# Shaping a nanobody against a Leadbettera monooxygenase domain protein

The target is an antibiotic biosynthesis monooxygenase domain protein from Leadbettera azotonutricia.

Target sequence: MKPCSCLLYLFSMLIRYNTAITLIRKDYMVKVIATNYLNPDKAKDAEPIFRELIAATRKEKGCIEYRLFKKNGEPGVYVFIEEWESQPILDKHMASEHFTRLIPQIDKFKIKDMGVQILEEFK

Starting nanobody: EVQLQASGGGFVQPGGSLRLSCAASGYTSSIYVVGWFRQAPGKEREFVSAIIDYWRVTTYYADSVKGRFTISRDNSKNTVYLQMNSLRAEDTATYYCAPAVFKSPDDIISLSGYWGQGTQVTVSS

This is the structural model for those sequences.
Amino acid sequence: MKPCSCLLYLFSMLIRYNTAITLIRKDYMVKVIATNYLNPDKAKDAEPIFRELIAATRKEKGCIEYRLFKKNGEPGVYVFIEEWESQPILDKHMASEHFTRLIPQIDKFKIKDMGVQILEEFK
Amino acid sequence: EVQLQASGGGFVQPGGSLRLSCAASGYTSSIYVVGWFRQAPGKEREFVSAIIDYWRVTTYYADSVKGRFTISRDNSKNTVYLQMNSLRAEDTATYYCAPAVFKSPDDIISLSGYWGQGTQVTVSS
Repeated sequence: MKPCSCLLYLFSMLIRYNTAITLIRKDYMVKVIATNYLNPDKAKDAEPIFRELIAATRKEKGCIEYRLFKKNGEPGVYVFIEEWESQPILDKHMASEHFTRLIPQIDKFKIKDMGVQILEEFK
Repeated sequence: EVQLQASGGGFVQPGGSLRLSCAASGYTSSIYVVGWFRQAPGKEREFVSAIIDYWRVTTYYADSVKGRFTISRDNSKNTVYLQMNSLRAEDTATYYCAPAVFKSPDDIISLSGYWGQGTQVTVSS
């Protein structure tokens, strides 16, 4: 296999694996609520890092919504509300350059593990 | 800062198996991306495998080791393992583990410039 062909083949295999999982469970949009618990005294220092993460993430193909909210009345609690076209797209986001670089920097501010909720729309 | 230490290297015949361990001194739950890298004498350090262990686990492998090596993390999240099967002479190298970042889907690099001593794997008849 040529190097160029191997790269396309490898990339295709990784995408096909994630796609096969999606086909088994149907290809649904993924809604995520991710709650981050930061040290209230230092949380403002994380905000530029969050801004960079948000700006880069919103440019990703298949990112439908990516917004960060401060939880009213609870200093240091930041909530991501996210929507992605599919689970493989969300997995690609979590393997992106900006995610793998920036999340460890944000995690230094966390005082406990984040809460993750995967939601299905009630219709 | 947290330092990752690789261990479990040794001498093995072609076709043999070894399991390498990557452990942190201290608390490791905040290290979500761990990569294995190796360097043979006179060669550049190269990527071997990575694990992303956030709220989902995904694994990545260099083409040269795919199907032969398996990366995993124990339930306590203190140790990352590299199970190496069907070893070949060309797998001979010093193996290192480090926090990693994806420059692109095909380009995984160490997040830190510090590598530690690594662990030697020698595959020879």

The site is mostly helical. The nanobody's CDR2 loop meets a hydrophobic patch around target M94 and F99, flanked by acidic D91 and D107, while CDR1 and CDR3 converge near target T100. Residues are numbered sequentially along each chain, without an antibody scheme, and every change is to the binder. All structures and effects of changes are computed rather than measured.

## The loops along the target helices

Would adopting A100R and F102W improve the starting design?

Prediction: No, a large setback. Binder F102 originally rests against target A95 and T100, while binder A100 only grazes T100. The variant has no reliable pose. Both replacements are larger, so crowding is plausible.

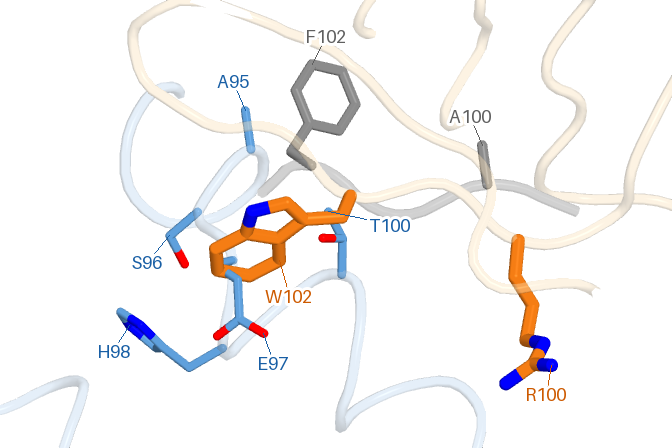
F102W and A100R overlaid on the earlier pose near target A95, E97 and T100, with old side chains gray, new ones orange and target residues blue. Here and below, any dashes link polar atoms that lie close in one sampled model; the discussion ignores those that don't recur across predictions.

How do Y32H and T58V affect the favorability of binding?

Prediction: It goes up. Binder H32 keeps the hydrogen bond to target D107 but gives up tyrosine's packing. Binder V58, with a methyl replacing threonine's hydroxyl, now touches target D91. Nearby packing grows, and binder Y54 gains a hydrogen bond to target D107. Both changes carry forward, their contributions unseparated.

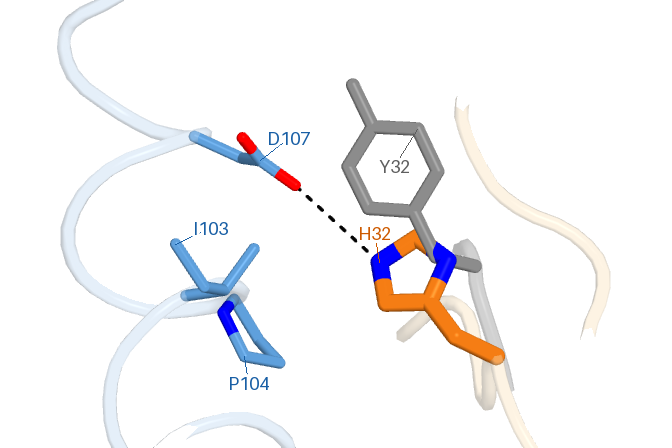
Y32H beside target I103, P104 and D107.

What is the verdict on I52L, R56Q and L111V: help, hindrance or neither?

Prediction: A hindrance. Binder L52 still meets target M94 and A95, and position 111 has little contact to lose. Neutral Q56 hydrogen bonds to target Q87 but forfeits arginine's salt bridge with D91, a likely cost.

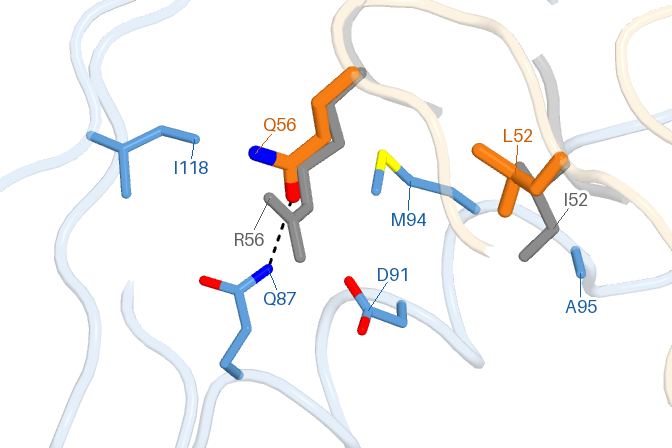
R56Q and I52L near target Q87, D91, M94 and A95.

Does a design with V58Y and F102N bind better or worse than the best design so far?

Prediction: Far worse. No dependable pose emerges. Tyrosine may be too bulky beside target D91, and asparagine lacks the ring that binder F102 now lays against target K92 and A95.

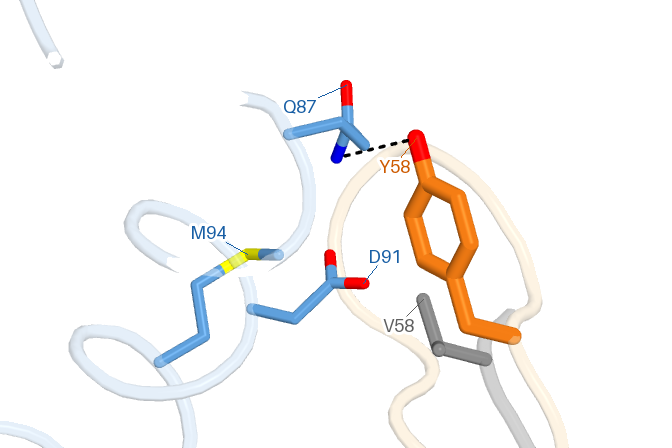
V58Y near target Q87, D91 and M94.

## The hydrophobic patch and its surroundings

Would switching to Y54D and V101A improve binding?

Prediction: No, a major setback. Binder Y54 normally covers target M94, F99, I103 and M114 and hydrogen bonds to D107 and K110, while binder V101 meets target S96 and T100. The new placement is uncertain, but both changes remove packing surface, and aspartate could repel target D107.

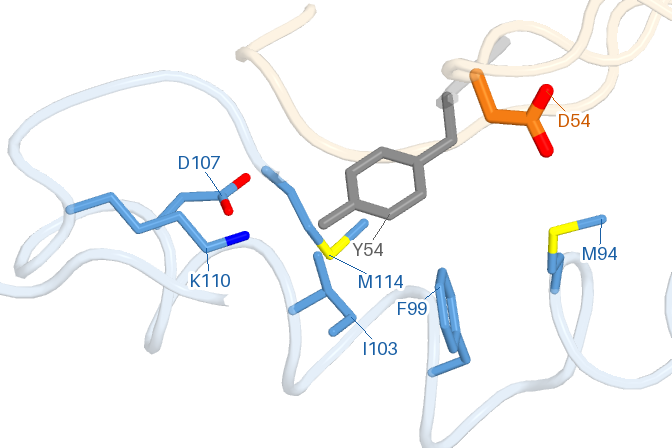
Y54D among target M94, F99, I103, D107 and K110.

What happens to binding favorability with Y54I, R56N and L111F?

Prediction: It drops sharply. The design cannot be placed with confidence. Losing binder Y54's ring and hydroxyl, along with the charge that pairs with target D91, probably matters more than enlarging peripheral position 111.

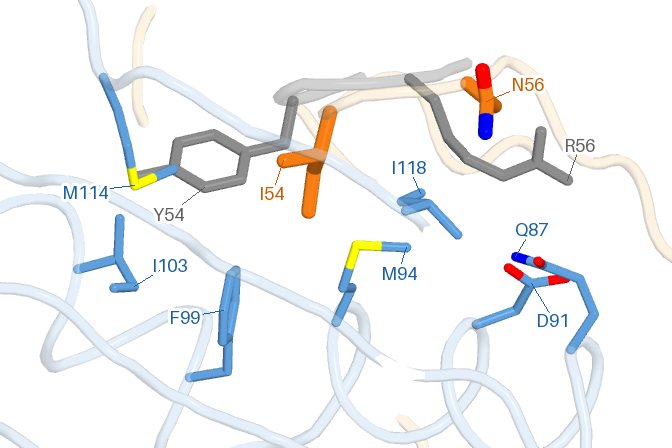
Y54I and R56N near target Q87, D91, M94 and F99.

Are A100L and F102Q a help, a hindrance or neither?

Prediction: A severe hindrance. Without a trustworthy pose, the cause is conjecture. Glutamine removes the aromatic face lying against target K92 and A95, and leucine may overfill alanine's space.

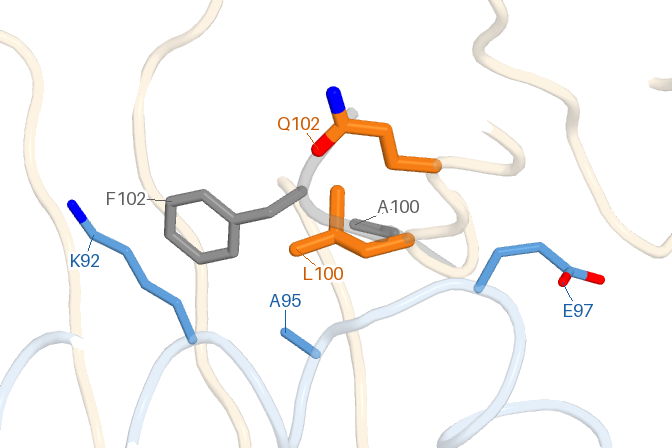
F102Q and A100L overlaid on the earlier pose beside target K92, A95 and E97.

If you order the I52F and L111M design, should you expect better or worse binding?

Prediction: Much worse. Binder I52 fits against target M94 and A95, where a rigid ring may lack room. Binder L111 only skims target T100. No convincing pose is available to distinguish their effects.

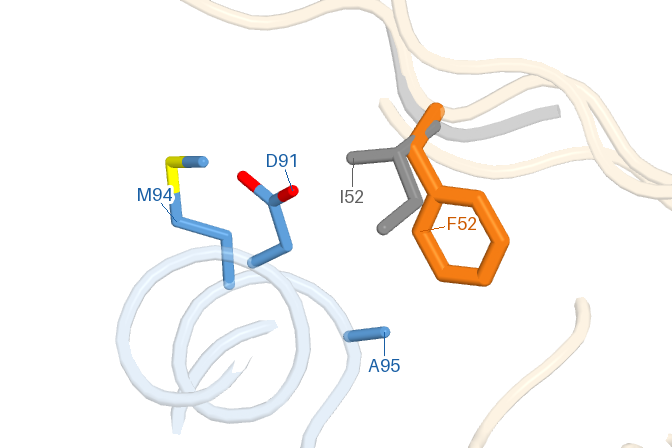
I52F beside target D91, M94 and A95.

Would I52V, Y54F and L111H improve on the best design so far?

Prediction: No, a large step back. Binder F54 retains much of the hydrophobic packing but loses target M114 and, lacking a hydroxyl, the hydrogen bonds to D107 and K110. Shorter V52 loses target A95, while binder H111 stays marginal. Even conservative changes can remove contacts that appear important.

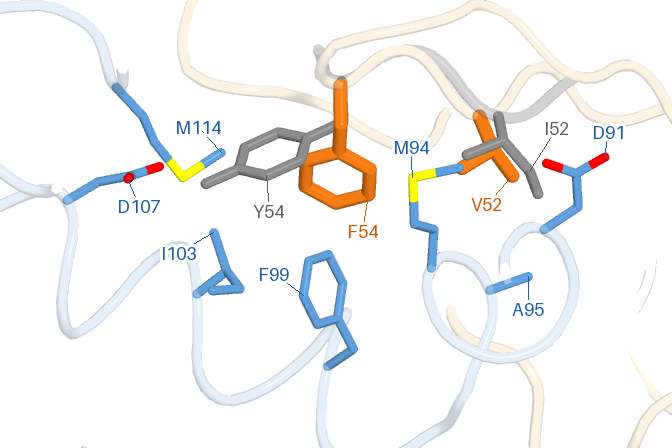
Y54F and I52V near target M94, A95, F99, I103 and D107.

How does binding favorability respond to H32Q and R56S?

Prediction: It falls steeply. Binder H32 and R56 engage target D107 and D91 respectively, and the variant finds no clear pose. Serine has neither the reach nor the charge for the salt bridge, though glutamine may also contribute.

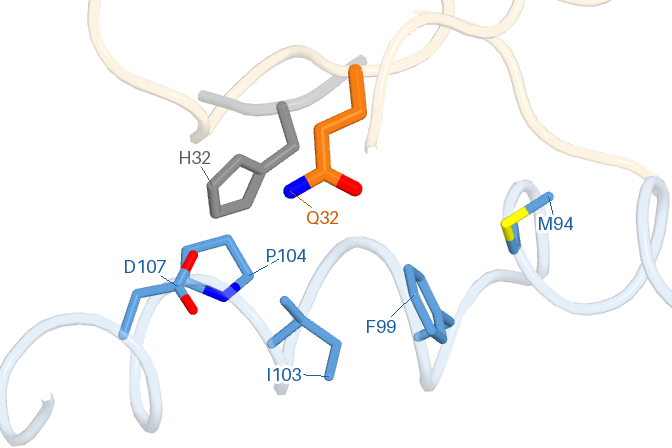
H32Q near target F99, I103, P104 and D107.

Do I52F and V101I help, hinder or do neither?

Prediction: They hinder greatly. Both enlarge side chains already touching the target, position 52 at M94 and A95 and position 101 at S96 and T100. Overpacking could explain why the pose becomes unreliable.

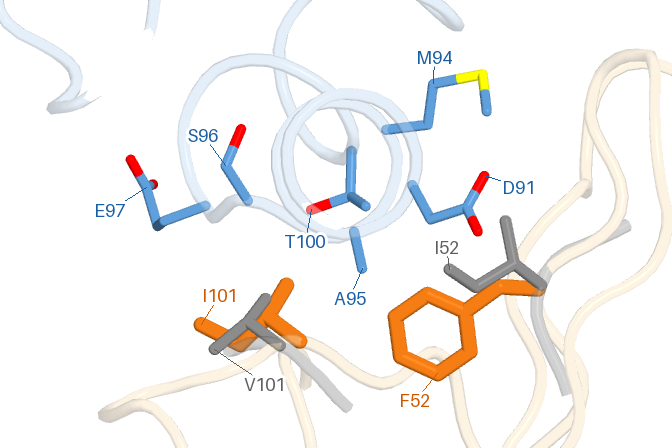
V101I and I52F beside target M94, A95, S96 and T100.

Is binding better or worse with V58A and A100L?

Prediction: Far worse. Alanine shortens the side chain touching target D91, while leucine adds bulk where binder A100 scarcely reaches the target. Leucine might distort CDR3 itself, but the complex is too uncertain to tell.

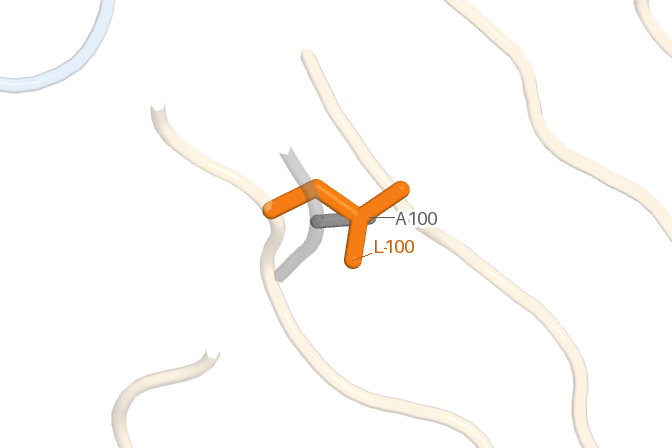
A100L overlaid on the earlier pose, with no target residue near enough to draw.

Would taking up Y54D and V101I be an improvement?

Prediction: No, a large setback. Again no reliable pose forms. Aspartate fares badly whether binder position 101 shrinks or grows, suggesting that a short, charged group poorly replaces tyrosine on the hydrophobic patch.

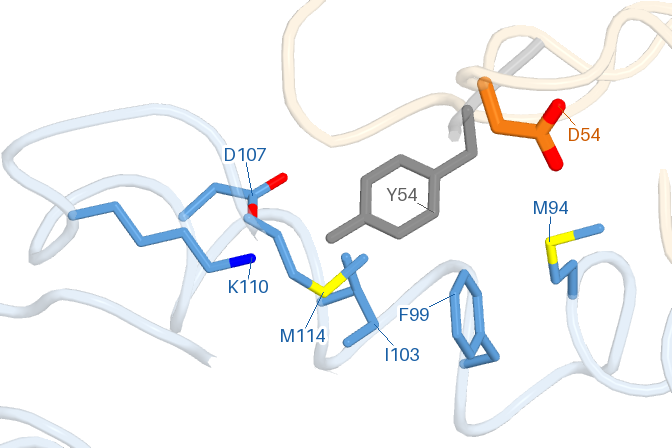
Y54D overlaid on the earlier pose among target M94, F99, D107 and K110.

## CDR2 and CDR3 around target K92 and A95

How is binding favorability affected by V58H and P105Y?

Prediction: It goes down sharply. Binder V58 leans on target D91, and the backbone of binder P105 hydrogen bonds to target K92. Larger side chains may obstruct either approach, though there is no credible pose to inspect.

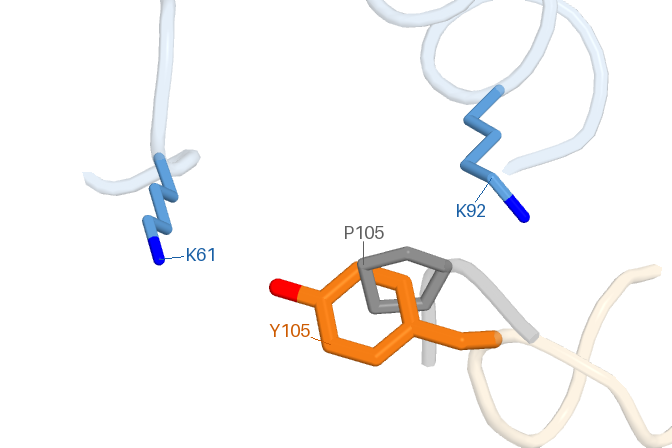
P105Y near target K61 and K92.

What is your verdict on V57T, I108F and L111V?

Prediction: A help. Binder F108 just reaches target A95, and binder R56 gains packing on target M94. However, binder T57 and V111 make no lasting contact, and P105 loses its hydrogen bond. These contacts do not clearly explain the gain. All three changes carry forward.

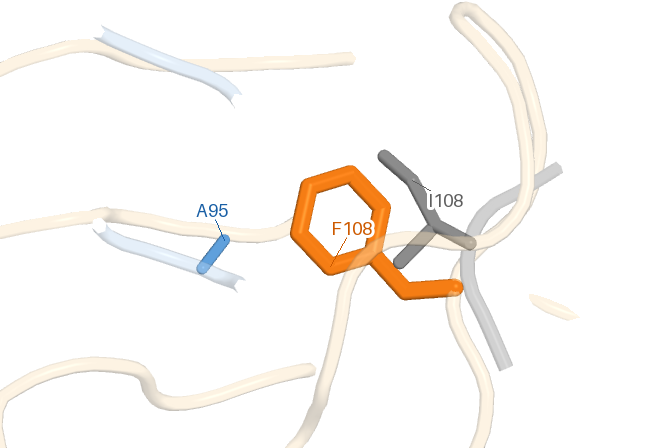
I108F beside target A95.

Does a design with F102Y, P105G and V111S bind better or worse?

Prediction: Better. Binder Y102 preserves the packing on target K92 and A95 and the backbone hydrogen bond with A95. Binder G105 restores the backbone bond to target K92, perhaps through glycine's flexibility, and binder F108 settles onto target A95. Binder S111 makes no steady contact, and H32 loses its bond to target D107. The three changes are kept together.

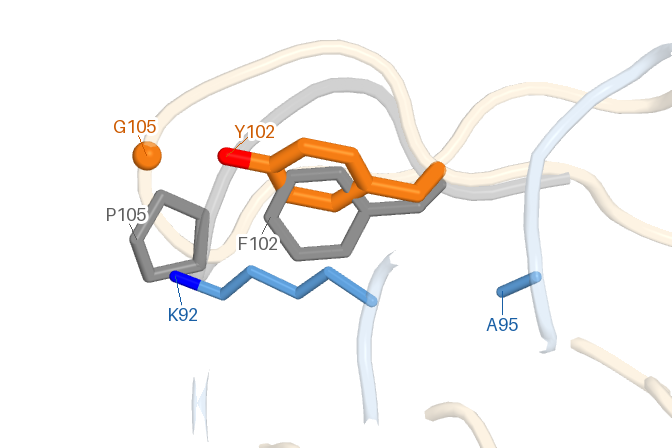
F102Y and P105G beside target K92 and A95.

Would I52N, W55G and V101H improve on the best design so far?

Prediction: No, a setback. Glycine erases binder W55's packing on target L90, M94, M114, V116 and I118, plausibly the main cost. Binder N52 trades packing for a hydrogen bond to target M94's backbone, and binder H101 keeps target E97 but loses S96 and T100.

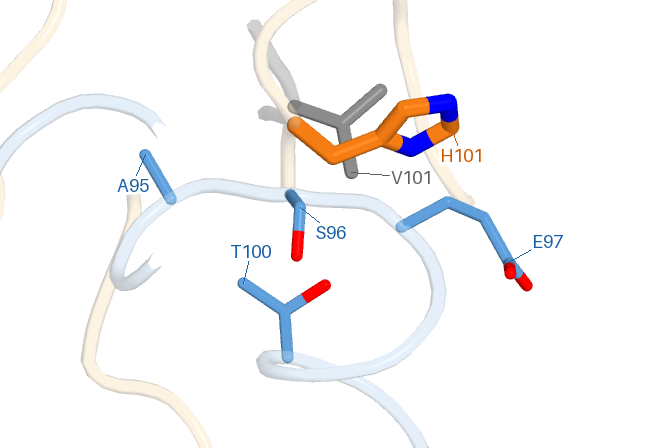
V101H near target A95, S96, E97 and T100.

What do G105D and F108I do to binding favorability?

Prediction: It goes down. Binder D105 loses the backbone bond to target K92 and forms no salt bridge in its place, despite the opposite charges. Binder I108 no longer reaches target A95. Either loss could matter.

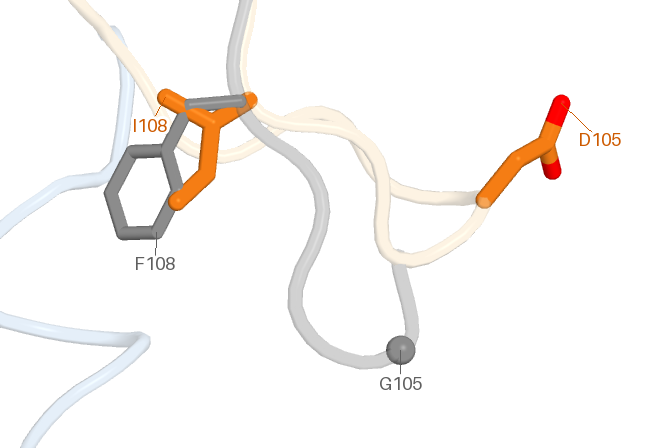
G105D and F108I with the old binder overlaid on the new pose and no target residue near enough to draw.

## The whole interface

The best design overall carries Y32H, V57T, T58V, F102Y, P105G, I108F and L111S. It is predicted to be far better than the start, with a confidently modelled interface.

Final sequence: EVQLQASGGGFVQPGGSLRLSCAASGYTSSIHVVGWFRQAPGKEREFVSAIIDYWRTVTYYADSVKGRFTISRDNSKNTVYLQMNSLRAEDTATYYCAPAVYKSGDDFISSSGYWGQGTQVTVSS

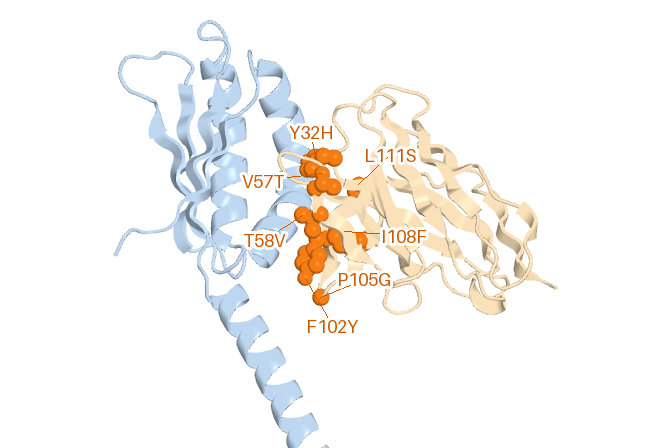
The final complex, with the target pale blue, the binder pale orange and changed side chains as orange spheres.

On the hydrophobic patch, the predictions favor large aromatics: binder W55 for broad packing and Y54 for packing plus hydrogen bonds to target D107 and K110. They also favor a long positive side chain at binder 56, paired with target D91, and compact hydrophobic residues at binder I52, V58 and V101. Binder H32 ends up against target F99 and T100, hydrogen bonded to M94's backbone.

Around target K92 and A95, the favored binder has phenylalanine or tyrosine at 102, glycine at 105 and phenylalanine at 108, with D106 forming a salt bridge to that lysine.

Because changes come in groups, these preferences remain inferences. The predictions argue against adding bulk at binder 52, 58, 100 or 101, removing the rings at 54, 55 or 102, and giving up Y54's hydroxyl or R56's charge.